# Designing a minibinder for a polyketide cyclase/dehydrase family protein

The target is a protein, or possibly one domain, of the polyketide cyclase/dehydrase and lipid transport family.

Target sequence: MVVYFECITKTSTPREEMFDRARNIDTHRASMAKSREEAIAGTTTGLITLGEEVTWRAWHFGVPLRMTNRITAMQAPEYFIDEQVRGPFKTFRNVHEFTADHTGCTMIDRIEFQAPFGLLGQLAEKLVLTKYLRKLIEERNRHLALVIAADT

The binder is a helical protein of 92 residues.

Starting binder sequence: MKKLTSKEKERYELIIILFLLAAQNIISRYKPKIAAAKSDDDKEKIKEELLDELRELYDKFLKDFVGDDEDELREELREILEEIEKEVRRLR

Predicted complex (target, then binder):
Amino acid sequence: MVVYFECITKTSTPREEMFDRARNIDTHRASMAKSREEAIAGTTTGLITLGEEVTWRAWHFGVPLRMTNRITAMQAPEYFIDEQVRGPFKTFRNVHEFTADHTGCTMIDRIEFQAPFGLLGQLAEKLVLTKYLRKLIEERNRHLALVIAADT
Amino acid sequence: MKKLTSKEKERYELIIILFLLAAQNIISRYKPKIAAAKSDDDKEKIKEELLDELRELYDKFLKDFVGDDEDELREELREILEEIEKEVRRLR
């Protein structure tokens, strides 16, 4: 069973700039200081691009989790897709879409995932895991939207 | 049986999903090693290493997240571990 949700982030930052921030490994690491997220393999600095992989290790409530994602599609500056190759989910896919508007950019993360293991994972998917993932992505995206003041 | 509040249900569900995610994370590291092993004896040795790591994860969860008066959560995690162990034993 696949769970789907979206996170919408509006920013005054131009689309091209937000596109590159969203795929910048260094900016992602900085945005998740509470989880102590580290890129430990693959493309570990700079801009990740089509076909490249990165392995993240992060701490959630004192538990270390690793996830290897690959960029499986990219059409700059409109969208890119990353998918789990190895990690804690059965499947995980995030479509990052970027739309320019008169005030800046609207970024939409479209997430599809399946929790591991049968019926118990399905219960957690519906209630708790979706809430937790949404919160994490929204926090990351809020940080990305604010980085322009420090980087520029 | 003890009736859980909405907040207690959410906490239990979060602990369970975190355990499932962490367990799958461990299993995914071992699956290629098991598949590549040359003999059934080697596969079983790697599976025993995997099972040991999963049991350590279970012990960590009991220590870090499960209070002395939370027998139902402890039992649920134990049952989940047992199901995961059955799946591990069936890996080839």
């Amino acid at each position: 069973m696949v769970v789907y949700f979206e996170c919408i982030t509006k920013t005054s930052t131009p689309r091209e700039e937000m596109f590159d921030r969203a795929r910048n490994i260094d900016t992602h690491r900085a945005s998740m200081a509470k989880s102590r997220e580290e890129a430990i393999a693959g493309t570990t600095t700079g801009l990740i691009t089509l076909g490249e992989e990165v392995t993240w290790r992060a701490w959630h409530f004192g538990v270390p989790l690793r996830m290897t994602n690959r960029i499986t599609a990219m059409q700059a500056p409109e969208y890119f897709i990353d998918e789990q190759v190895r990690g804690p989910f059965k499947t995980f896919r995030n479509v990052h879409e970027f739309t320019a508007d008169h005030t800046g950019c609207t970024m939409i993360d479209r997430i599809e995932f399946q929790a591991p293991f049968g019926l118990l994972g399905q219960l957690a998917e519906k209630l708790v895991l979706t809430k937790y993932l949404r919160k994490l992505i929204e926090e990351r995206n809020r940080h990305l939207a604010l980085v322009i003041a420090a980087d520029t | 049986m003890k009736k859980l509040t909405s907040k207690e249900k959410e906490r239990y569900e979060l602990i369970i999903i975190l355990f499932l995610l962490a367990a799958q994370n461990i299993i995914s590291r071992y699956k290629p090693k098991i598949a590549a092993a040359k003999s059934d004896d080697d596969k079983e040795k790697i599976k025993e290493e995997l099972l040991d790591e999963l049991r350590e994860l279970y012990d960590k969860f009991l220590k870090d997240f499960v209070g002395d008066d939370e027998d139902e959560l402890r039992e649920e995690l134990r049952e989940i571990l047992e199901e995961i162990e059955k799946e591990v034993r069936r890996l080839r």

The site on the target is largely hydrophobic, spanning a strand with Val63, Leu65 and Arg66, loops bearing Phe61, Pro88, Phe89, Pro116 and Phe117, and a helical region with Glu125, Val128 and Leu129.

All structures and binding effects here are inferred by computation, not observed. Substitutions are always in the binder, and each design is compared with its parent, the best design so far.

## Leu20Tyr/Leu21Ile/Ala22Arg

In the binder's first helix, Leu20 touches target Phe117, Leu21 sits against target Leu65, Pro88, Phe89 and Pro116, and Ala22 grazes target Val63 and Leu65. What does Leu20Tyr/Leu21Ile/Ala22Arg do?

Prediction: The combination is strongly deleterious, yielding no reliable bound structure. Added bulk and charge may suit this hydrophobic surface poorly, but no single substitution can be blamed.

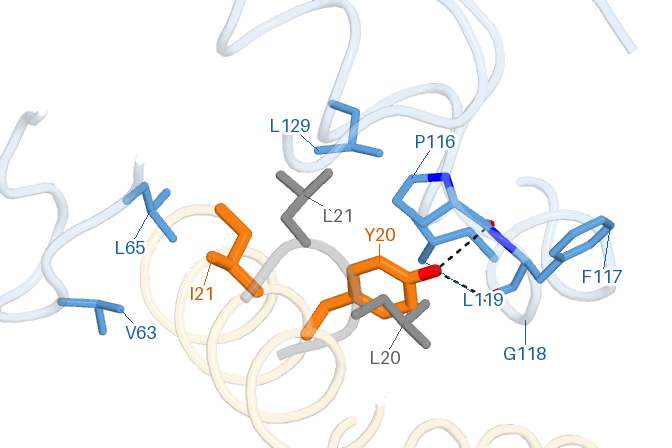
Leu21Ile and Leu20Tyr near target Leu65, Pro116 and Phe117, with old side chains gray, new ones orange and target residues blue. These views use one predicted model apiece and draw its polar contacts as dashes; the discussion ignores those that don't recur across predictions.

## Leu21Val/Ala22Tyr

Binder Leu21 and Ala22 both border target Leu65. What if Leu21Val/Ala22Tyr shrinks one and enlarges the other?

Prediction: The pair greatly destabilizes the complex, leaving its arrangement uncertain. Valine may reach too little of the surface, or tyrosine may crowd the strand.

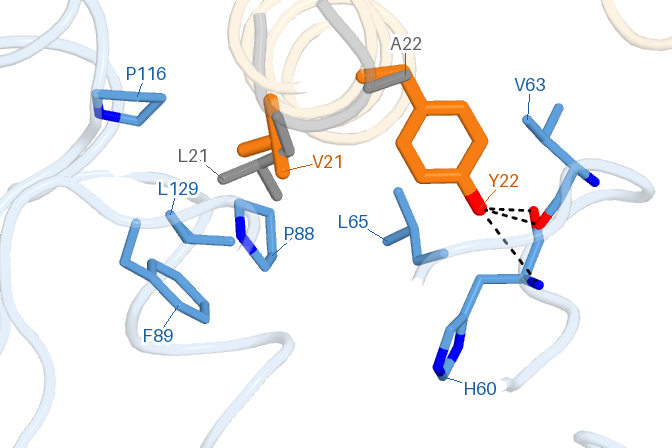
Leu21Val and Ala22Tyr near target Val63, Leu65 and Pro88.

## Asn25Tyr

Binder Asn25 contacts target Leu65, Arg66 and Pro88 and hydrogen-bonds to the Arg66 backbone. How does Asn25Tyr fare?

Prediction: It is severely deleterious, with no dependable binding mode. A large ring probably cannot reproduce a short side chain's bond to the strand.

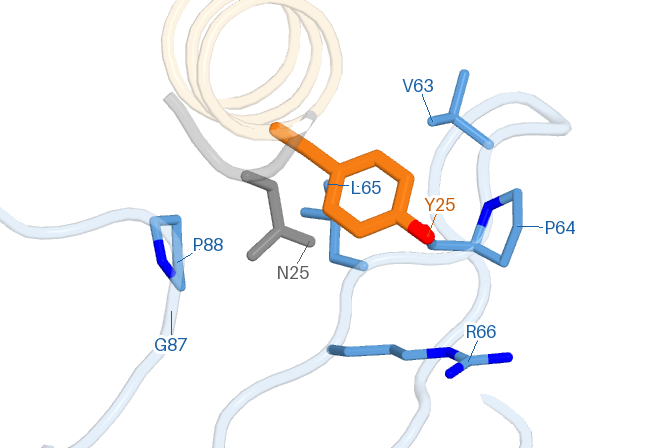
Asn25Tyr beside target Leu65, Arg66 and Pro88.

## Leu21Phe

Binder Leu21 lies among target Leu65, Pro88, Phe89 and Pro116. What follows from Leu21Phe?

Prediction: The effect is neutral, and the parent stays. The ring keeps target Pro88, Phe89 and Pro116 and exchanges Leu65 for Leu129, apparently an even hydrophobic trade.

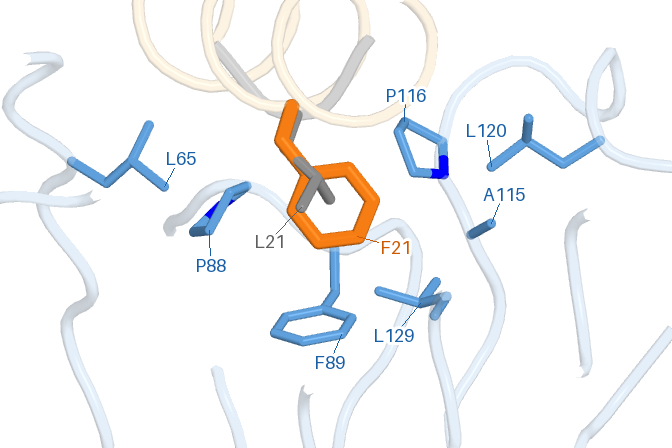
Leu21Phe among target Pro88, Phe89, Pro116 and Leu129.

## Leu14Ala/Ile17Gln/Phe65Trp

Binder Leu14 touches target Phe61 and Val128, and binder Ile17 meets target Ala124 and Leu129. On the binder's second helix, Phe65 covers target Phe61 and Val63. What comes of Leu14Ala/Ile17Gln/Phe65Trp?

Prediction: The complex is greatly destabilized and cannot be modelled with confidence. Lost hydrophobic packing at binder positions 14 and 17 is one possible cause, and tryptophan's bulk is another.

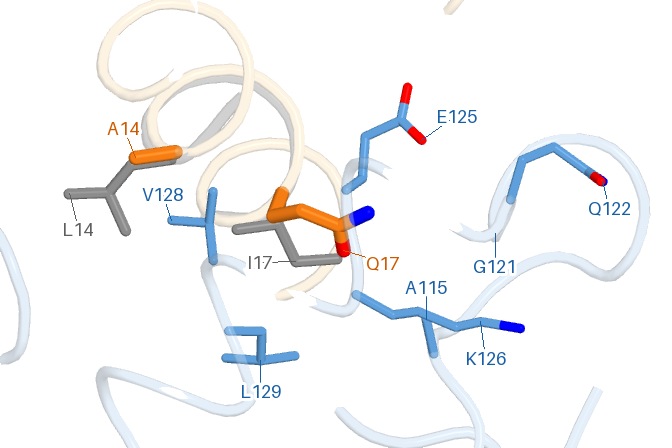
Ile17Gln and Leu14Ala near target Glu125, Val128 and Leu129.

## Ala23Val

Binder Ala23 rests against target Phe117. What is the effect of Ala23Val?

Prediction: The substitution is deleterious, and the binder's placement becomes uncertain. Valine may be too large here, and its branching suits a helix less well.

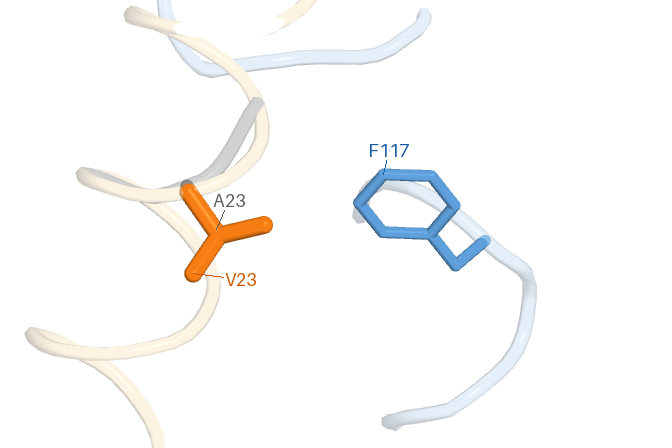
Ala23Val beside target Phe117.

## Leu21Glu/Gln24Leu/Arg29Asp

Binder Leu21 and Gln24 both contact target Pro88 and Pro116, while binder Arg29 brushes target Arg86. How does Leu21Glu/Gln24Leu/Arg29Asp compare?

Prediction: This design is highly deleterious, with no credible docked structure. Burying glutamate's charge among hydrophobic residues is a likely cost, though the other substitutions may contribute.

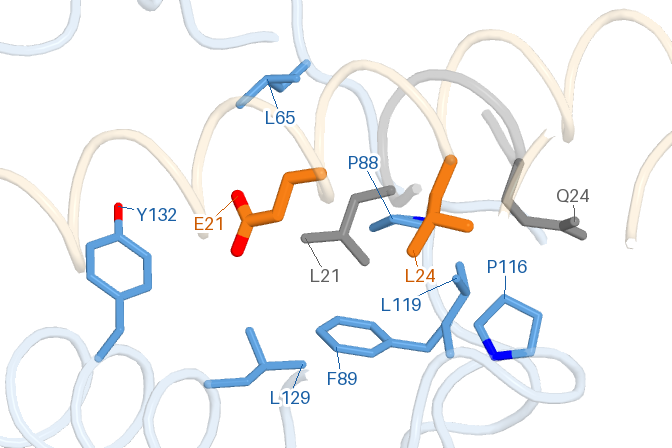
Leu21Glu and Gln24Leu near target Pro88, Phe89 and Pro116.

## Ile27Val

Binder Ile27 leans on target Phe117. What happens when Ile27Val removes one carbon?

Prediction: The substitution is beneficial, and this design becomes the parent. Valine only skims target Phe117, so the contacts do not explain the gain.

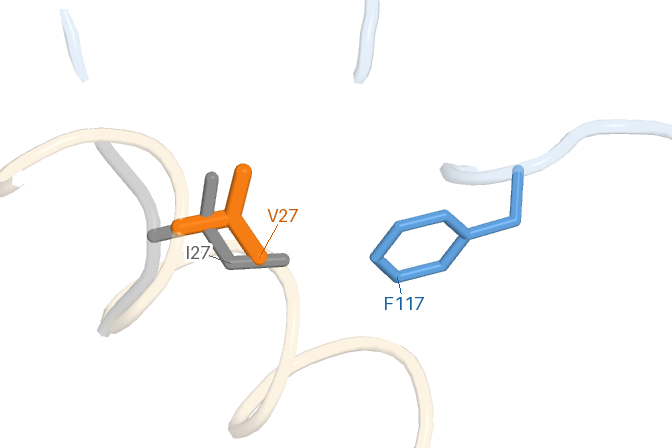
Ile27Val beside target Phe117.

## Phe61Val

Phe61 of the binder's second helix lies against target Val63. What does Phe61Val change?

Prediction: It sharply destabilizes the complex, and no reliable arrangement emerges. The ring may be needed to reach the target or to brace the binder's own helices.

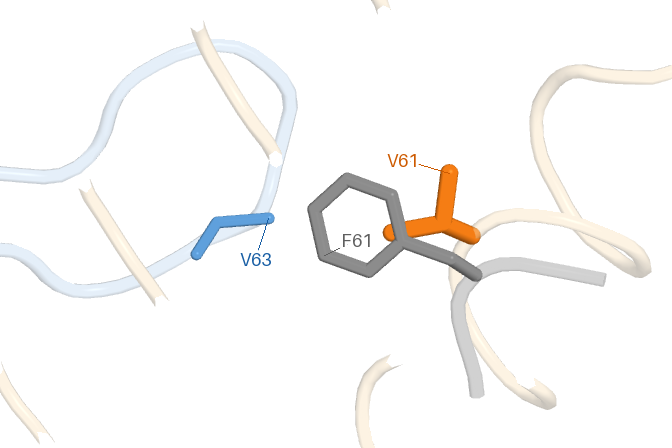
Binder Phe61Val near target Val63.

## Glu13Met

Binder Glu13, in the first helix, contacts target Val128. How does Glu13Met perform?

Prediction: It is neutral and is not kept. Methionine touches target Ala124 and Glu125 as well as Val128, but the broader contact brings no evident advantage.

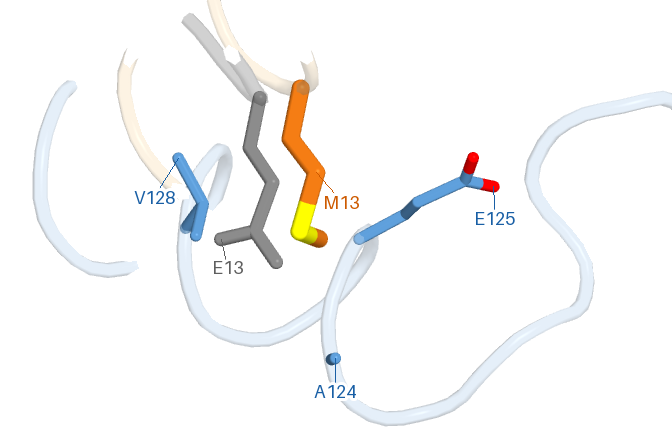
Glu13Met near target Ala124, Glu125 and Val128.

## Glu13Ala

What if Glu13Ala puts a methyl group in place of that same glutamate beside target Val128?

Prediction: The complex is stabilized, making this the new parent. Alanine still touches target Val128. Since methionine also removed the charge, alanine's small size or helix preference more likely explains the gain.

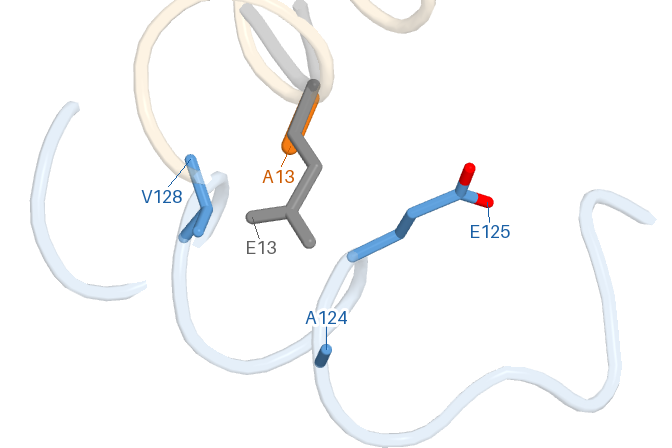
Glu13Ala near target Ala124, Glu125 and Val128.

## Glu83Arg

Glu83, in the binder's third helix, has no consistent target contact. What does reversing its charge with Glu83Arg do?

Prediction: The reversal is neutral and is dropped. Arginine finds no lasting partner either, which probably explains the indifference.

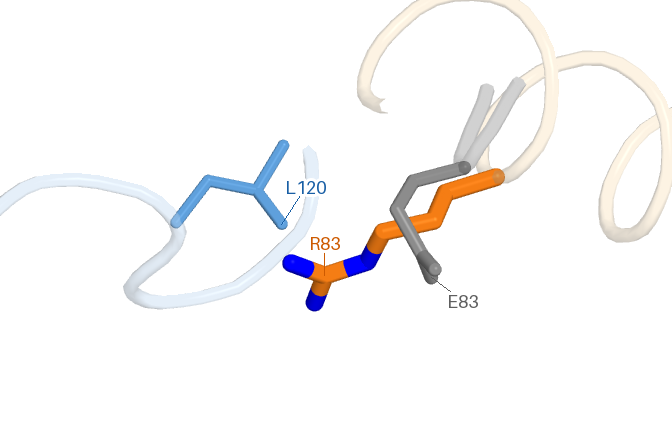
Glu83Arg with target Leu120.

## Leu20Ile

In the current parent, binder Leu20 touches target Leu119. What results from Leu20Ile?

Prediction: Stability is essentially unchanged, so leucine remains. Isoleucine reaches target Pro116 and Phe117 alongside Leu119, suggesting that either isomer serves this hydrophobic patch.

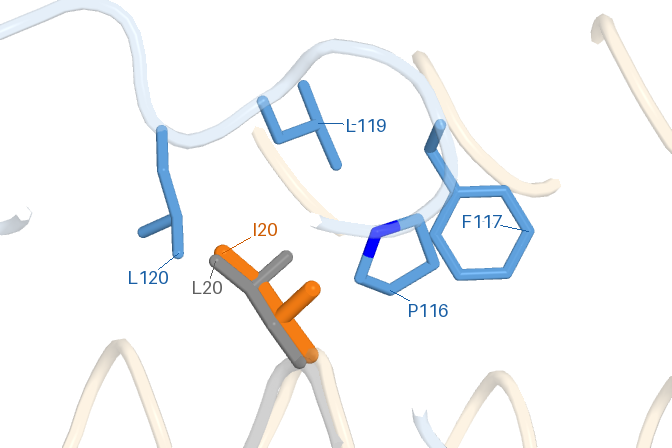
Leu20Ile near target Pro116, Phe117 and Leu119.

## Asn25Asp/Glu76Arg

Binder Asn25 touches target Leu65 and Pro88 and bonds to the target's Arg66 backbone. Binder Glu76, on the third helix, sits near the like charge of target Glu125. How does Asn25Asp/Glu76Arg fare?

Prediction: The pair is beneficial and is carried forward. Asp25 keeps the backbone bond and adds a salt bridge to target Arg66, while Arg76 grazes target Gln122. Binder Gln24 gains contact with target Phe89, and binder Ser28 and Arg29 hydrogen-bond to the backbones of target Gly87 and Arg66, respectively. Better charge matching is a plausible reason, though neither substitution is tested alone.

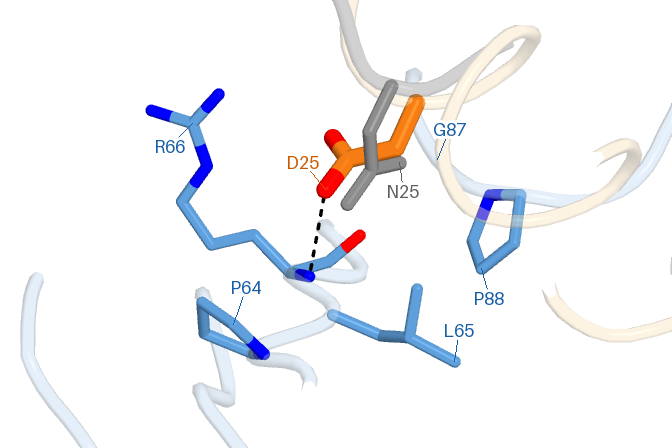
Asn25Asp beside target Arg66, Gly87 and Pro88.

## Glu83Arg with Asp25 and Arg76 present

Binder Glu83 still lacks a steady target partner. What does Glu83Arg do in this parent?

Prediction: It is again neutral, and glutamate stays. Arginine now touches target Leu119, but this contact apparently adds little.

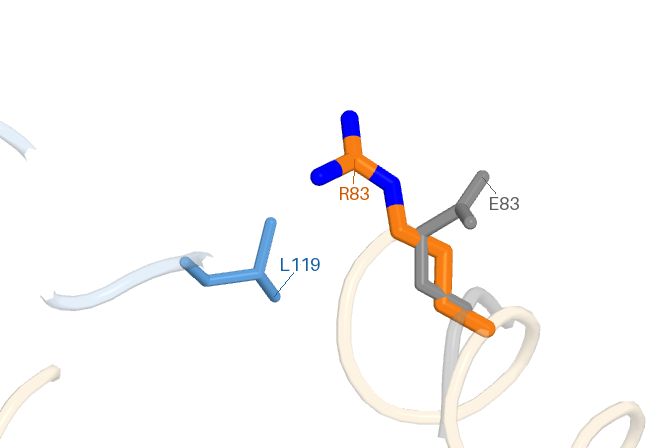
Glu83Arg near target Leu119.

## Leu14Phe/Ile17Ala/Phe65Lys

Binder Leu14 now only brushes target Val128, binder Ile17 contacts target Glu125, Val128 and Leu129, and binder Phe65 touches target Val63. What follows from Leu14Phe/Ile17Ala/Phe65Lys?

Prediction: Together they stabilize the complex, and all are kept. Binder Phe14 nestles against target Phe61, Val128 and Tyr132, binder Ala17 skims target Glu125 and Leu129, and binder Lys65 hydrogen-bonds to the target's Phe61 backbone. Binder Ala13, Leu21 and Asp25 pick up target Ala124, Leu129 and Pro88, respectively, while binder Leu18 loses target Phe61. The larger residue at 14 may complement the smaller one at 17, but individual contributions are unresolved.

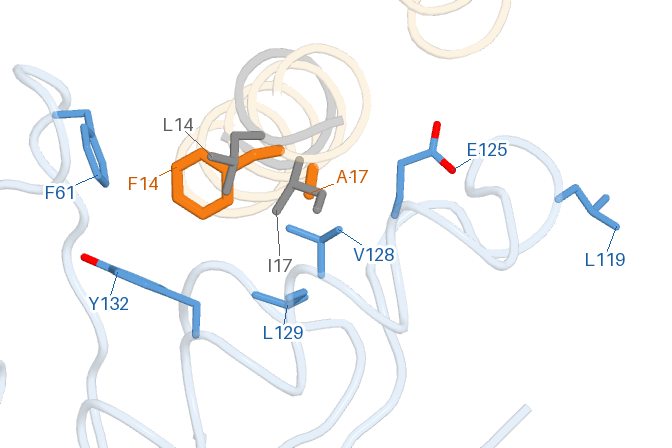
Ile17Ala and Leu14Phe near target Phe61, Val128, Leu129 and Tyr132.

## The resulting design

The best design carries Glu13Ala/Leu14Phe/Ile17Ala/Asn25Asp/Ile27Val/Phe65Lys/Glu76Arg. It is predicted to form a far more stable complex than the starting binder, with a confidently modelled interface.

Final binder sequence: MKKLTSKEKERYAFIIALFLLAAQDIVSRYKPKIAAAKSDDDKEKIKEELLDELRELYDKFLKDKVGDDEDELRERLREILEEIEKEVRRLR

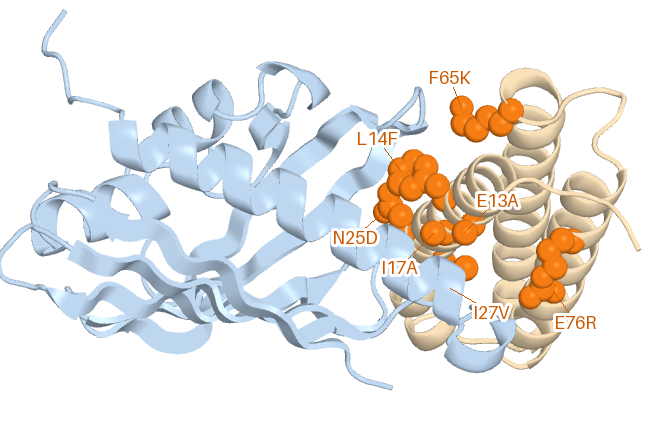
The final complex, with the target pale blue, the binder pale orange and side chains that differ from the start as orange spheres.

## What does this target want from a binder?

The predictions favor an interface carried mainly by the binder's first helix. Binder position 21 suits leucine or phenylalanine against target Pro88, Phe89 and Pro116. Around target Phe117, they favor leucine or isoleucine at binder position 20, alanine at 23 and valine at 27, with Gln24 packing alongside. Alanine is preferred at binder position 13, and the second helix's Phe61 is best retained against target Val63.

Two sets are favored as groups. One is binder Phe14, Ala17 and Lys65, which provides aromatic packing and a backbone hydrogen bond. The other is binder Asp25 and Arg76, which pairs a short acidic side chain with target Arg66 and removes an acid near target Glu125.

The predictions argue against tyrosine at binder position 25 and valine at 23 or 61. Isoleucine, valine and glutamate at 21 are also suspect, though tested only in combinations. Extra contacts alone, as with binder Met13 or Arg83, bring no predicted benefit.